# Side-chain changes in an antibody Fv modelled against the toxin RjAa16

A loop glutamate, met by two arginines of the starting antibody, marked the site on RjAa16, a putative alpha-neurotoxin from the scorpion Rhopalurus junceus. All structures and effects described here were predicted, and none came from a binding measurement.

Target sequence: KEGYPVDWGNCKYECMSDAYCKDLCVDRKAKSGYCYKLNWFCYCEGLPDDSPIKTNGHCRPGGRRK

Starting Fv: VH: QVQLQESGPGLVKPSETLSLTCTVSGGDSDFLSYRWGWIRQPPGKGLEWIGSILRRSIIAYNPSLKSRVTISVDTSKNQFSLKMNSMTAADTAVYYCARGEYEDSEYNPDAFLRYVDYWGQGTLVTVSS VL: QSALTQPPSVSGAPGQRVAISCTGSSANIGALTLYHWYQQLPRTAPKLLIYGNNKRPSGVPDRFSGSQSGTSASLVITGLQPEDEADYFCQSFLVSVRLYVFGTGTKVTVL

Folding the sequences together gives this model.
């Protein structure tokens, strides 16, 4: 599947470069990834079906487990 | 409640470097999860975004200022800073530090928000000889 | 160079409705762009009033509302109160250069 990867707070990953997003997506077992220039978030292609991606819902930046 | 406070000199000579620090208090412990930025307002005029930093590495500067601006964070002190080189009289303004929020639209995963949810009180910086 | 254009001033009597327009002038303000509004009382910092076109943060009265149509946005104040006399700024985001873009500002005067 494809979509925006999210952290524990349901927040997309803002990006500056395609290389950053490709590494992020590959670490999540995706086939590829890039930095989407219309919103500057990482987008992954070929993710496992159970990999969390952004759906509707709020991003909670302070919600990350630490 | 999150509070932001600017500190630094109120007077800068032409051609010198402005250095401001913003101290953040009352927020949660995840300082790096938030976007921190600087905005300025010449007296009696509008607002101009200077730049911001997220996670030490997502740095964006106003293209008109990019060559002379540096923004950095110090997470051990809950502080972030603005350095602006080569100051001129046109840089006289109230300088605000700010926390940015990037909540998503509730209906569209492509959508994004880029707004300022908390502002500092502002500090007037005058550039004169 | 592009700013969001607002009327310099609007006025109304207490209890009246006023509207403030905010119009984009750049092709780089795209379909994913949302508008935000700030209130700046005299000699104070701006504060967030409306975000995401039409959402109010906690503590903002429901007499403030916002909307968007295309590259234009509107802030409406109903039941105008004397304490609403302030400068109001819209803001959006210019995606191509990652620039927060503020409107030119509107002074609201309560007669």
């Amino acid at each position: 599947k494809e979509g925006y990867p999210v952290d524990w707070g349901n927040c997309k990953y803002e990006c500056m470069s395609d290389a950053y997003c490709k590494d992020l997506c590959v670490d999540r077992k995706a086939k590829s990834g890039y930095c989407y220039k219309l919103n500057w978030f990482c987008y992954c292609e070929g993710l496992p079906d159970d990999s969390p991606i952004k759906t509707n819902g709020h991003c909670r930046p302070g919600g990350r487990r630490k | 409640q999150v509070q932001l406070q600017e500190s630094g000199p109120g007077l800068v000579k032409p051609s010198e470097t402005l250095s401001l620090t913003c101290t953040v208090s009352g927020g949660d412990s995840d300082f790096l999860s938030y976007r921190w930025g600087w905005i300025r307002q010449p007296p009696g005029k509008g607002l101009e975004w200077i730049g911001s930093i997220l996670r030490r590495s997502i740095i964006a500067y106003n293209p008109s200022l990019k060559s002379r601006v540096t923004i950095s964070v110090d997470t051990s002190k809950n502080q972030f800073s603005l350095k602006m080189n080569s100051m001129t009289a046109a840089d006289t303004a109230v300088y605000y530090c700010a926390r940015g929020e990037y909540e998503d639209s509730e209906y569209n995963p492509d959508a994004f928000l880029r707004y300022v949810d908390y502002w500092g009180q502002g500090t007037l910086v005058t550039v004169s000889s | 160079q592009s700013a969001l254009t607002q009327p310099p001033s609007v006025s109304g009597a207490p209890g009246q409705r006023v509207a403030i327009s905010c119009t984009g002038s750049s092709a780089n303000i795209g379909a994913l762009t949302l508008y935000h509004w700030y209130q700046q009382l005299p000699r104070t910092a701006p504060k967030l009033l409306i975000y995401g076109n039409n959402k109010r943060p906690s503590g903002v009265p429901d007499r403030f509302s916002g909307s968007q149509s295309g590259t234009s946005a509107s802030l409406v104040i109903t039941g105008l109160q004397p304490e609403d006399e302030a400068d109001y700024f819209c803001q959006s985001f210019l995606v191509s250069v990652r620039l927060y873009v503020f409107g030119t500002g509107t002074k609201v005067t309560v007669l």

The prefixes H: and L: denote the antibody's heavy and light chains, each numbered sequentially, and unprefixed residues belong to the target. Each candidate was made from, and compared with, the best design so far, called the parent.

## H:p.Ile58Tyr/L:p.Val95Tyr

H:Ile58 in CDR-H2 rested against Glu14, Cys15 and Met16. L:Val95 in CDR-L3 touched Leu38 and hydrogen-bonded through its backbone to Trp40. After both became tyrosine, predicted affinity was much lower. The complex could not be modelled reliably, leaving the new contacts unknown. Either ring may have been too large for a space that had held a compact, branched side chain.

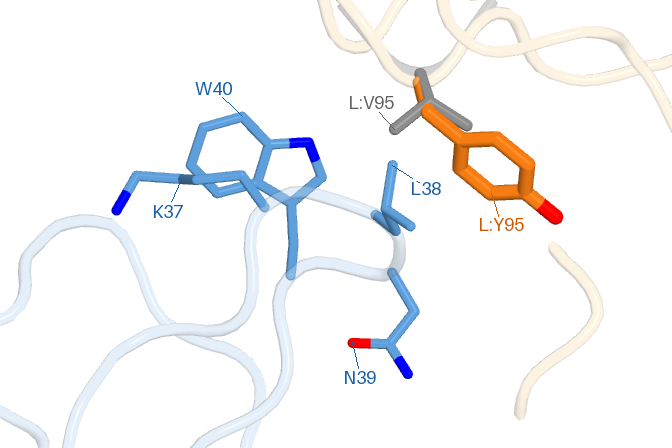
L:p.Val95Tyr laid onto the parent's pose near Leu38 and Trp40, with the old side chain gray, the new one orange and target residues blue. Here and below, any dashes link polar atoms that lie close in one sampled model; the description keeps to bonds found in a majority of the models.

## H:p.Asp30Leu/H:p.Asp110Thr/H:p.Arg114Tyr

H:Asp30 in CDR-H1 formed a salt bridge with Arg64. In CDR-H3, H:Asp110 hydrogen-bonded to Tyr4 and, through its backbone, to Asn39, while H:Arg114 paired with Glu14. Set against the parent, this candidate was a weaker predicted binder. Its placement was uncertain. Removing the charges of two salt bridges plausibly cost affinity, although the three changes could not be separated.

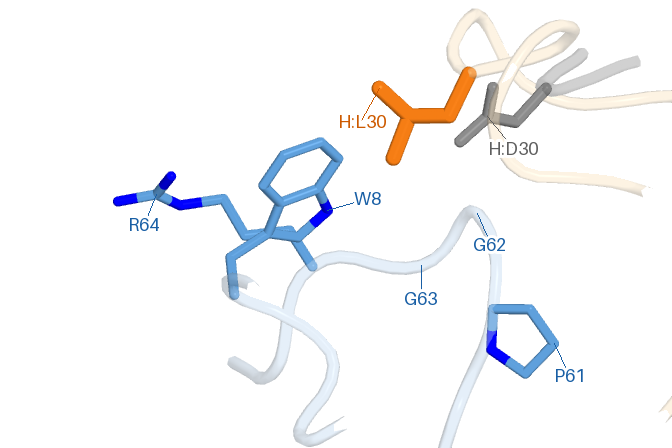
H:p.Asp30Leu with Trp8 and the target segment from Pro61 to Arg64.

## H:p.Tyr34Gly/H:p.Ile58Arg

H:Tyr34 in CDR-H1 lay against Pro61, and H:Ile58 covered the stretch from Glu14 to Met16. The affinity prediction showed a steep decline from the parent. No dependable pose emerged. Glycine removed an entire ring and arginine put a long, charged group on a partly nonpolar patch, either of which could have spoiled the packing.

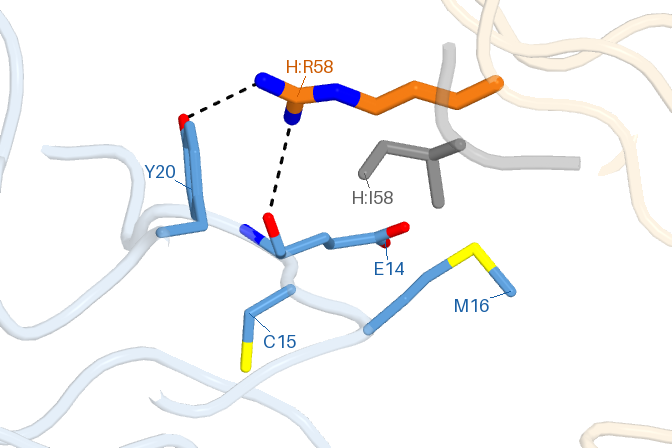
H:p.Ile58Arg beside Glu14, Cys15, Met16 and Tyr20.

## H:p.Leu54Glu/H:p.Asp110Ser/H:p.Arg114Glu

H:Leu54 in CDR-H2 leaned on Glu14, the salt-bridge partner of H:Arg114, and H:Asp110 contacted Tyr4 and Asn39. This candidate was predicted to be a far worse binder than the parent. Its contacts were unresolved, but two carboxylates introduced at positions facing Glu14 would be expected to replace attraction with repulsion. The contribution of the serine was unknown.

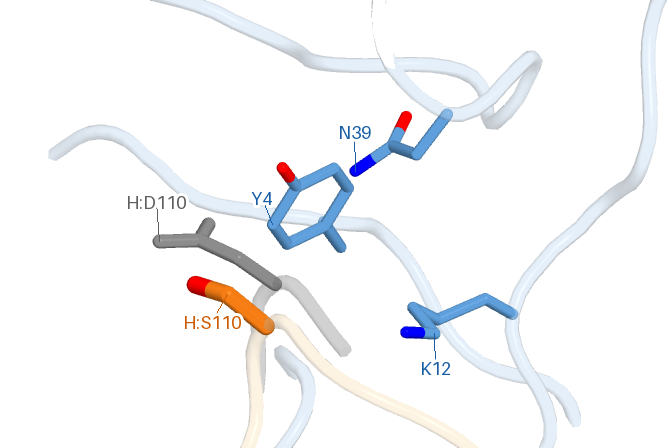
H:p.Asp110Ser with Tyr4, Lys12 and Asn39.

## H:p.Ser33Gln/H:p.Asp104Trp

H:Ser33 in CDR-H1 touched Pro61 and hydrogen-bonded to its backbone and to Arg64. H:Asp104 in CDR-H3 formed salt bridges with Lys12 and Lys54. Predicted affinity went down sharply. The model offered no trustworthy arrangement. Tryptophan could not neutralize the lysines, and glutamine may have been too long for the close approach that serine allowed.

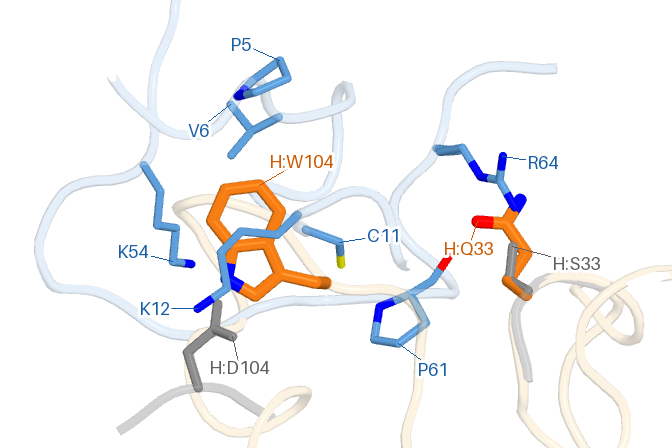
H:p.Ser33Gln/H:p.Asp104Trp laid onto the parent's pose, with target residues including Lys12, Lys54, Pro61 and Arg64.

## H:p.Tyr107Glu

H:Tyr107 in CDR-H3 only grazed Asn56. After the change to glutamate, predicted affinity was about the same. The new side chain made equally slight contact with Asn56, suggesting that the position was too peripheral for either a ring or a charge to matter much. The parent was retained.

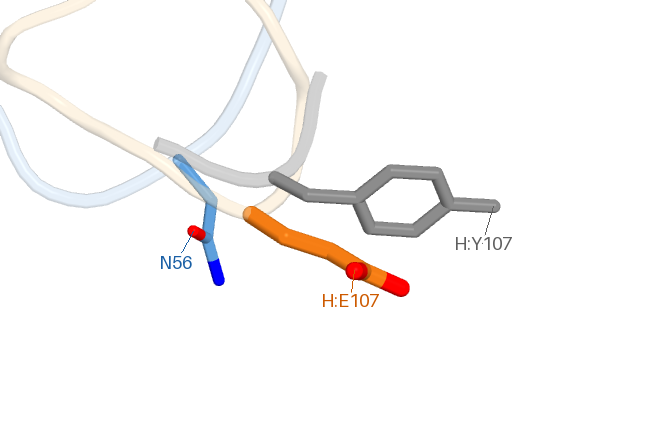
H:p.Tyr107Glu near Asn56.

## H:p.Arg55Lys/H:p.Tyr102Phe/H:p.Arg114Gln

H:Arg55 in CDR-H2 sat near the like charge of Arg64, H:Tyr102 in CDR-H3 rested on Cys59, and H:Arg114 paired with Glu14. Compared with the parent, this candidate was modelled as a weaker binder. It could not be positioned with confidence. The first two changes were conservative, so the lost charge at H:114 was a reasonable suspect, though the missing tyrosine hydroxyl or the lysine might also have mattered.

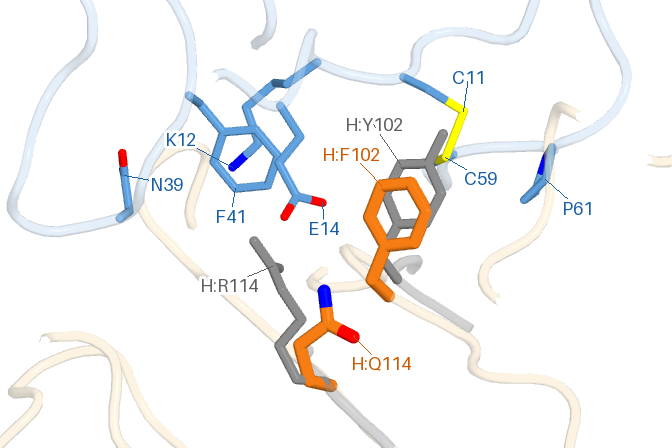
H:p.Tyr102Phe/H:p.Arg114Gln with target residues including Lys12, Glu14, Cys59 and Pro61.

## H:p.Leu54Asp/H:p.Arg114Leu

Both original residues addressed Glu14, H:Leu54 by packing and H:Arg114 by a salt bridge. The prediction was a decline in affinity from the parent. The binding geometry remained uncertain. Aspartate probably brought a like charge near Glu14 just as leucine removed a counter-charge. All four candidates lacking H:Arg114 had fared worse, but each also carried other changes.

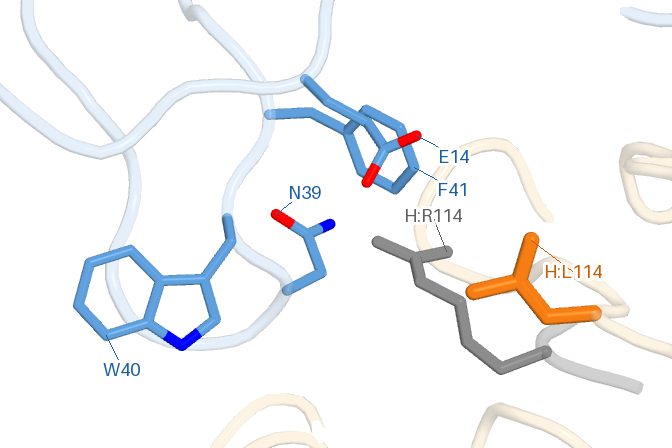
H:p.Arg114Leu beside Glu14, Asn39, Trp40 and Phe41.

## H:p.Ser57Tyr/H:p.Asp110Gln

H:Ser57 in CDR-H2 brushed Met16, while H:Asp110 touched Tyr4 and hydrogen-bonded to it and to Asn39. This candidate was predicted to be about as good a binder as the parent, which was retained. H:Tyr57 still scarcely reached Met16. H:Gln110 lost the hydrogen bond to Tyr4 but kept the packing and the backbone bond to Asn39. The carboxylate therefore appeared dispensable, unless the tyrosine had masked its loss.

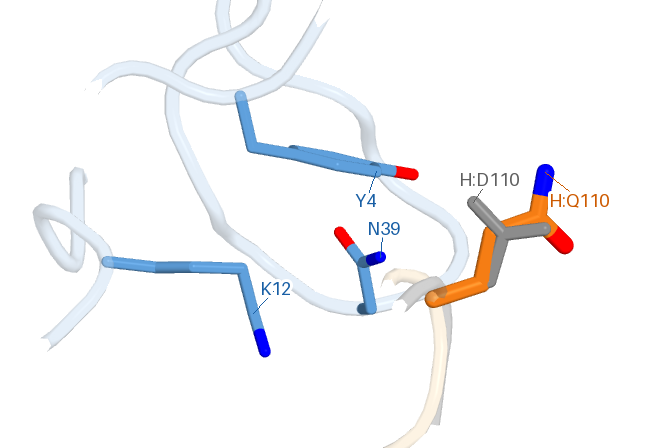
H:p.Asp110Gln with Tyr4, Lys12 and Asn39.

## H:p.Ser105Arg

H:Ser105 in CDR-H3 made only glancing contact with Gly57. With arginine there, predicted affinity fell steeply. No reliable complex was obtained, and the slight original contact did not explain so large an effect. A long, positive side chain may have been crowded or repelled near Lys12 and Lys54.

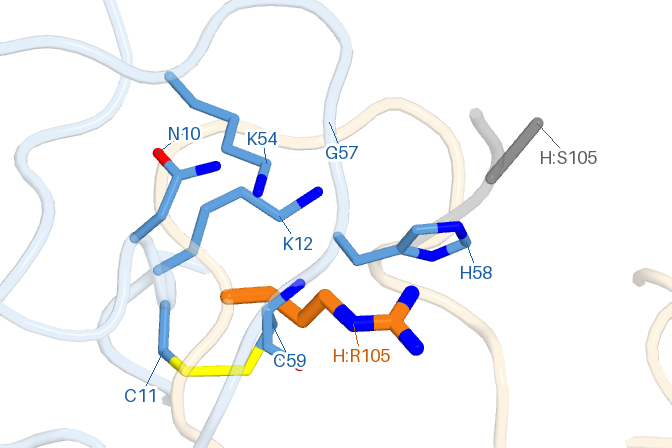
H:p.Ser105Arg laid onto the parent's pose, with target residues including Lys12, Lys54, Gly57 and His58.

## L:p.Val95Ser

L:Val95 touched Leu38 and made a backbone hydrogen bond to Trp40. After the change to serine, predicted affinity was higher, and this candidate became the parent. L:Ser95 kept both contacts and added a hydrogen bond to the backbone of Leu38. A small hydroxyl-bearing side chain apparently reached a polar group that valine could not satisfy, in a space that may have been too tight for the earlier tyrosine.

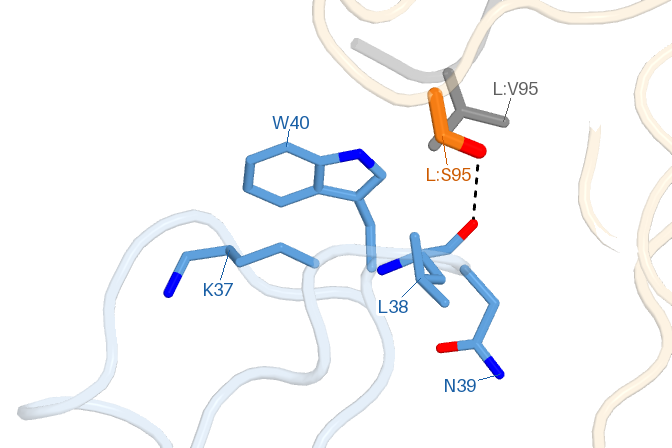
L:p.Val95Ser beside Lys37, Leu38, Asn39 and Trp40.

## H:p.Tyr107Asp/H:p.Val116Phe/L:p.Arg98Tyr

H:Tyr107 and H:Val116, both in CDR-H3, had no persistent target contact in the parent. L:Arg98 in CDR-L3 lay against Met16 and Trp40 and hydrogen-bonded to the Cys15 backbone. Set against the parent, this candidate was a stronger predicted binder, and all three changes were carried forward.

L:Tyr98 gave up the Cys15 bond but kept both nonpolar neighbours, and it now touched and hydrogen-bonded to Glu14. A ring with a polar tip seemed well suited to a methionine and a tryptophan beside a carboxylate. H:Asp107 only skimmed Asn56, and H:Phe116 made no lasting contact. The tyrosine thus offered the most visible explanation, but it was not tested alone.

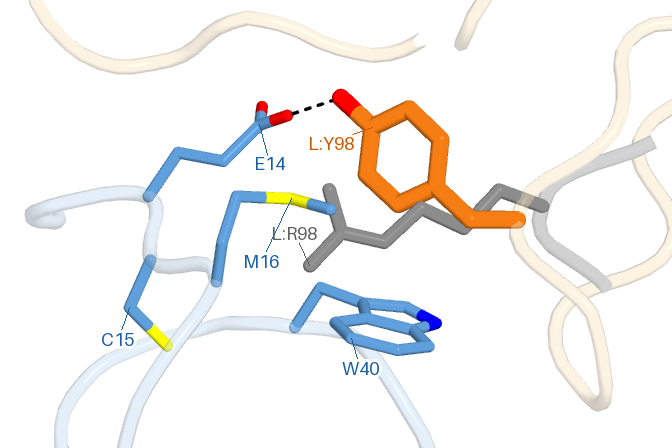
L:p.Arg98Tyr with Glu14, Cys15, Met16 and Trp40.

## H:p.Ser33Leu/H:p.Pro109Ala/L:p.Phe93Trp

In this parent, H:Ser33 touched Pro61 and hydrogen-bonded to the Gly62 backbone. H:Pro109 in CDR-H3 nestled against Tyr4 and Lys54, with a backbone bond to Lys12, and L:Phe93 in CDR-L3 contacted Trp40. The affinity prediction showed a large decline from the parent.

H:Leu33 kept Pro61 but lost the hydrogen bond, H:Ala109 held no stable contact, and L:Trp93 still met Trp40. The pose moved: H:Ser105 gained a backbone bond to Cys59 and H:Asp110 a salt bridge to Lys12, while H:Tyr34 left Pro61 and H:Asp110 lost its bond to Tyr4. Removing the proline may have loosened CDR-H3, although either enlarged side chain could have contributed.

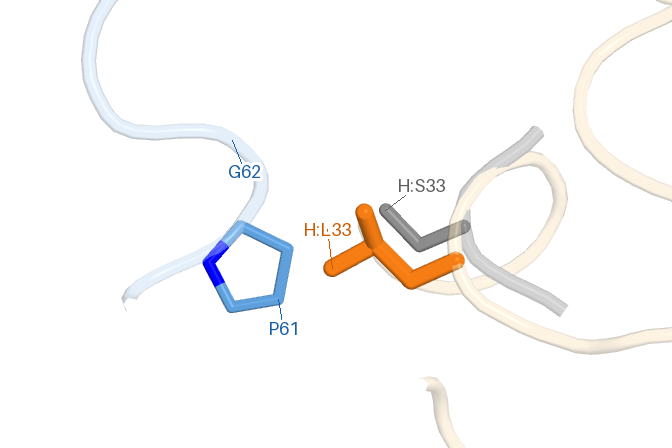
H:p.Ser33Leu near Pro61 and Gly62, with the parent laid onto the new pose.

## H:p.Glu103Asn/H:p.Ser105Asp

These two CDR-H3 residues were marginal contacts, H:Glu103 with His58 and H:Ser105 with Gly57. The candidate was predicted to be a better binder than the parent and replaced it.

H:Asn103 settled against Pro61, and H:Asp105 formed a backbone hydrogen bond to His58. The pose shifted so that H:Tyr102 touched Glu14 and bonded to its backbone, and H:Ile58 gained contact with Cys15. In CDR-H1, H:Ser33 and H:Tyr34 left Pro61 and H:Asp30 left Gly62. A short acid at H:105 may have suited this lysine-bearing face where arginine had not. However, its new bond used the backbone, and the gain could have come from either change reseating the loop.

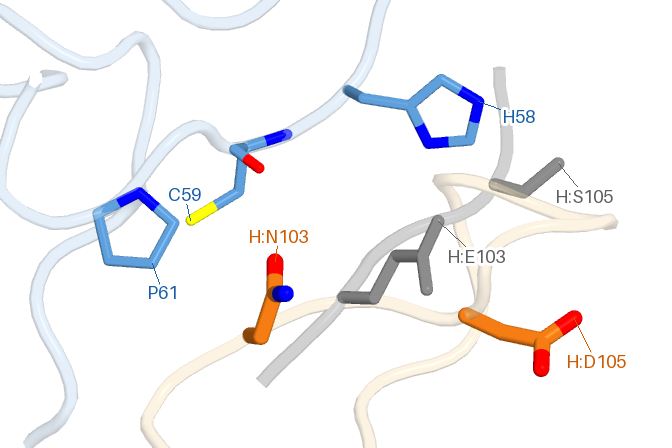
H:p.Glu103Asn/H:p.Ser105Asp with His58, Cys59 and Pro61.

## H:p.Ala60Phe

H:Ala60 in CDR-H2 rested against Met16. With phenylalanine in its place, predicted affinity dropped markedly. The ring reached both Cys15 and Met16, but the pose changed. H:Ile58 lost Glu14, H:Asn103 lost Pro61 and H:Asp104 lost a hydrogen bond to His58, while H:Ser33 returned to Pro61 and Gly62 and H:Arg55 met Tyr13. The ring probably acted as a wedge, gaining local contact at the expense of the wider fit.

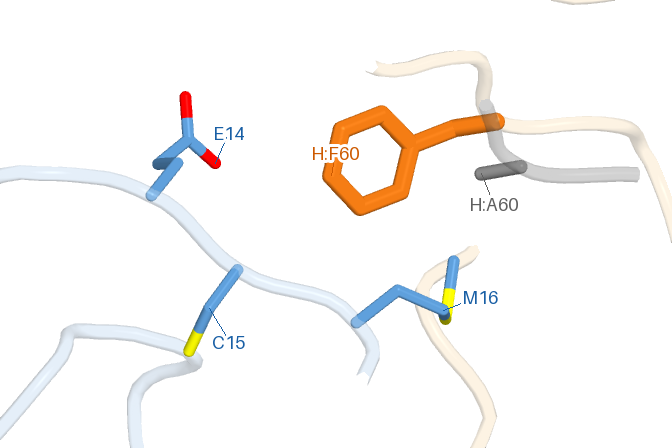
H:p.Ala60Phe beside Glu14, Cys15 and Met16.

## Final design and preferences of the target

The best design carried H:p.Glu103Asn/H:p.Ser105Asp/H:p.Tyr107Asp/H:p.Val116Phe/L:p.Val95Ser/L:p.Arg98Tyr. It was predicted to bind far better than the starting Fv, with moderate confidence in the modelled interface.

Final Fv: VH: QVQLQESGPGLVKPSETLSLTCTVSGGDSDFLSYRWGWIRQPPGKGLEWIGSILRRSIIAYNPSLKSRVTISVDTSKNQFSLKMNSMTAADTAVYYCARGEYNDDEDNPDAFLRYFDYWGQGTLVTVSS VL: QSALTQPPSVSGAPGQRVAISCTGSSANIGALTLYHWYQQLPRTAPKLLIYGNNKRPSGVPDRFSGSQSGTSASLVITGLQPEDEADYFCQSFLSSVYLYVFGTGTKVTVL

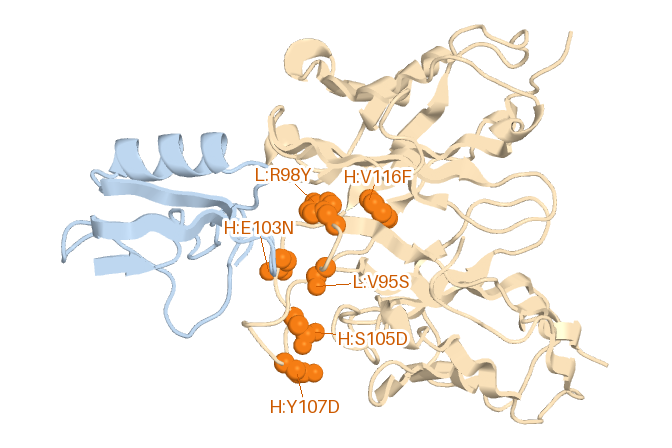
The final complex, with the target pale blue, the binder pale orange and side chains differing from the start shown as orange spheres.

The predictions favored surrounding Glu14 with positive charges at H:Arg35 and H:Arg114, nonpolar packing at H:Leu54 and H:Ile58, and hydrogen-bonding rings at H:Tyr102 and L:Tyr98. Met16 accommodated L:Tyr98 on the light chain and the small H:Ala60 on the heavy chain. Trp40 and Phe41 were met by L:Tyr98 and H:Phe112, respectively. A small polar residue was preferred at L:95, although only its backbone bond to Trp40 persisted in the final pose. The segment from Gly57 to Pro61 was held by short polar or acidic residues at H:103 to H:105, the backbone of H:Glu106, and H:Pro109, while H:Arg55 paired with Asp7.

The clearest changes to avoid, because each was tested alone, were phenylalanine at H:60 and arginine at H:105. Combined changes also suggested that the predictions disfavored acids at H:54, replacement of H:Arg114 or H:Pro109, tryptophan at H:104, and larger side chains at H:33, H:58 and L:95.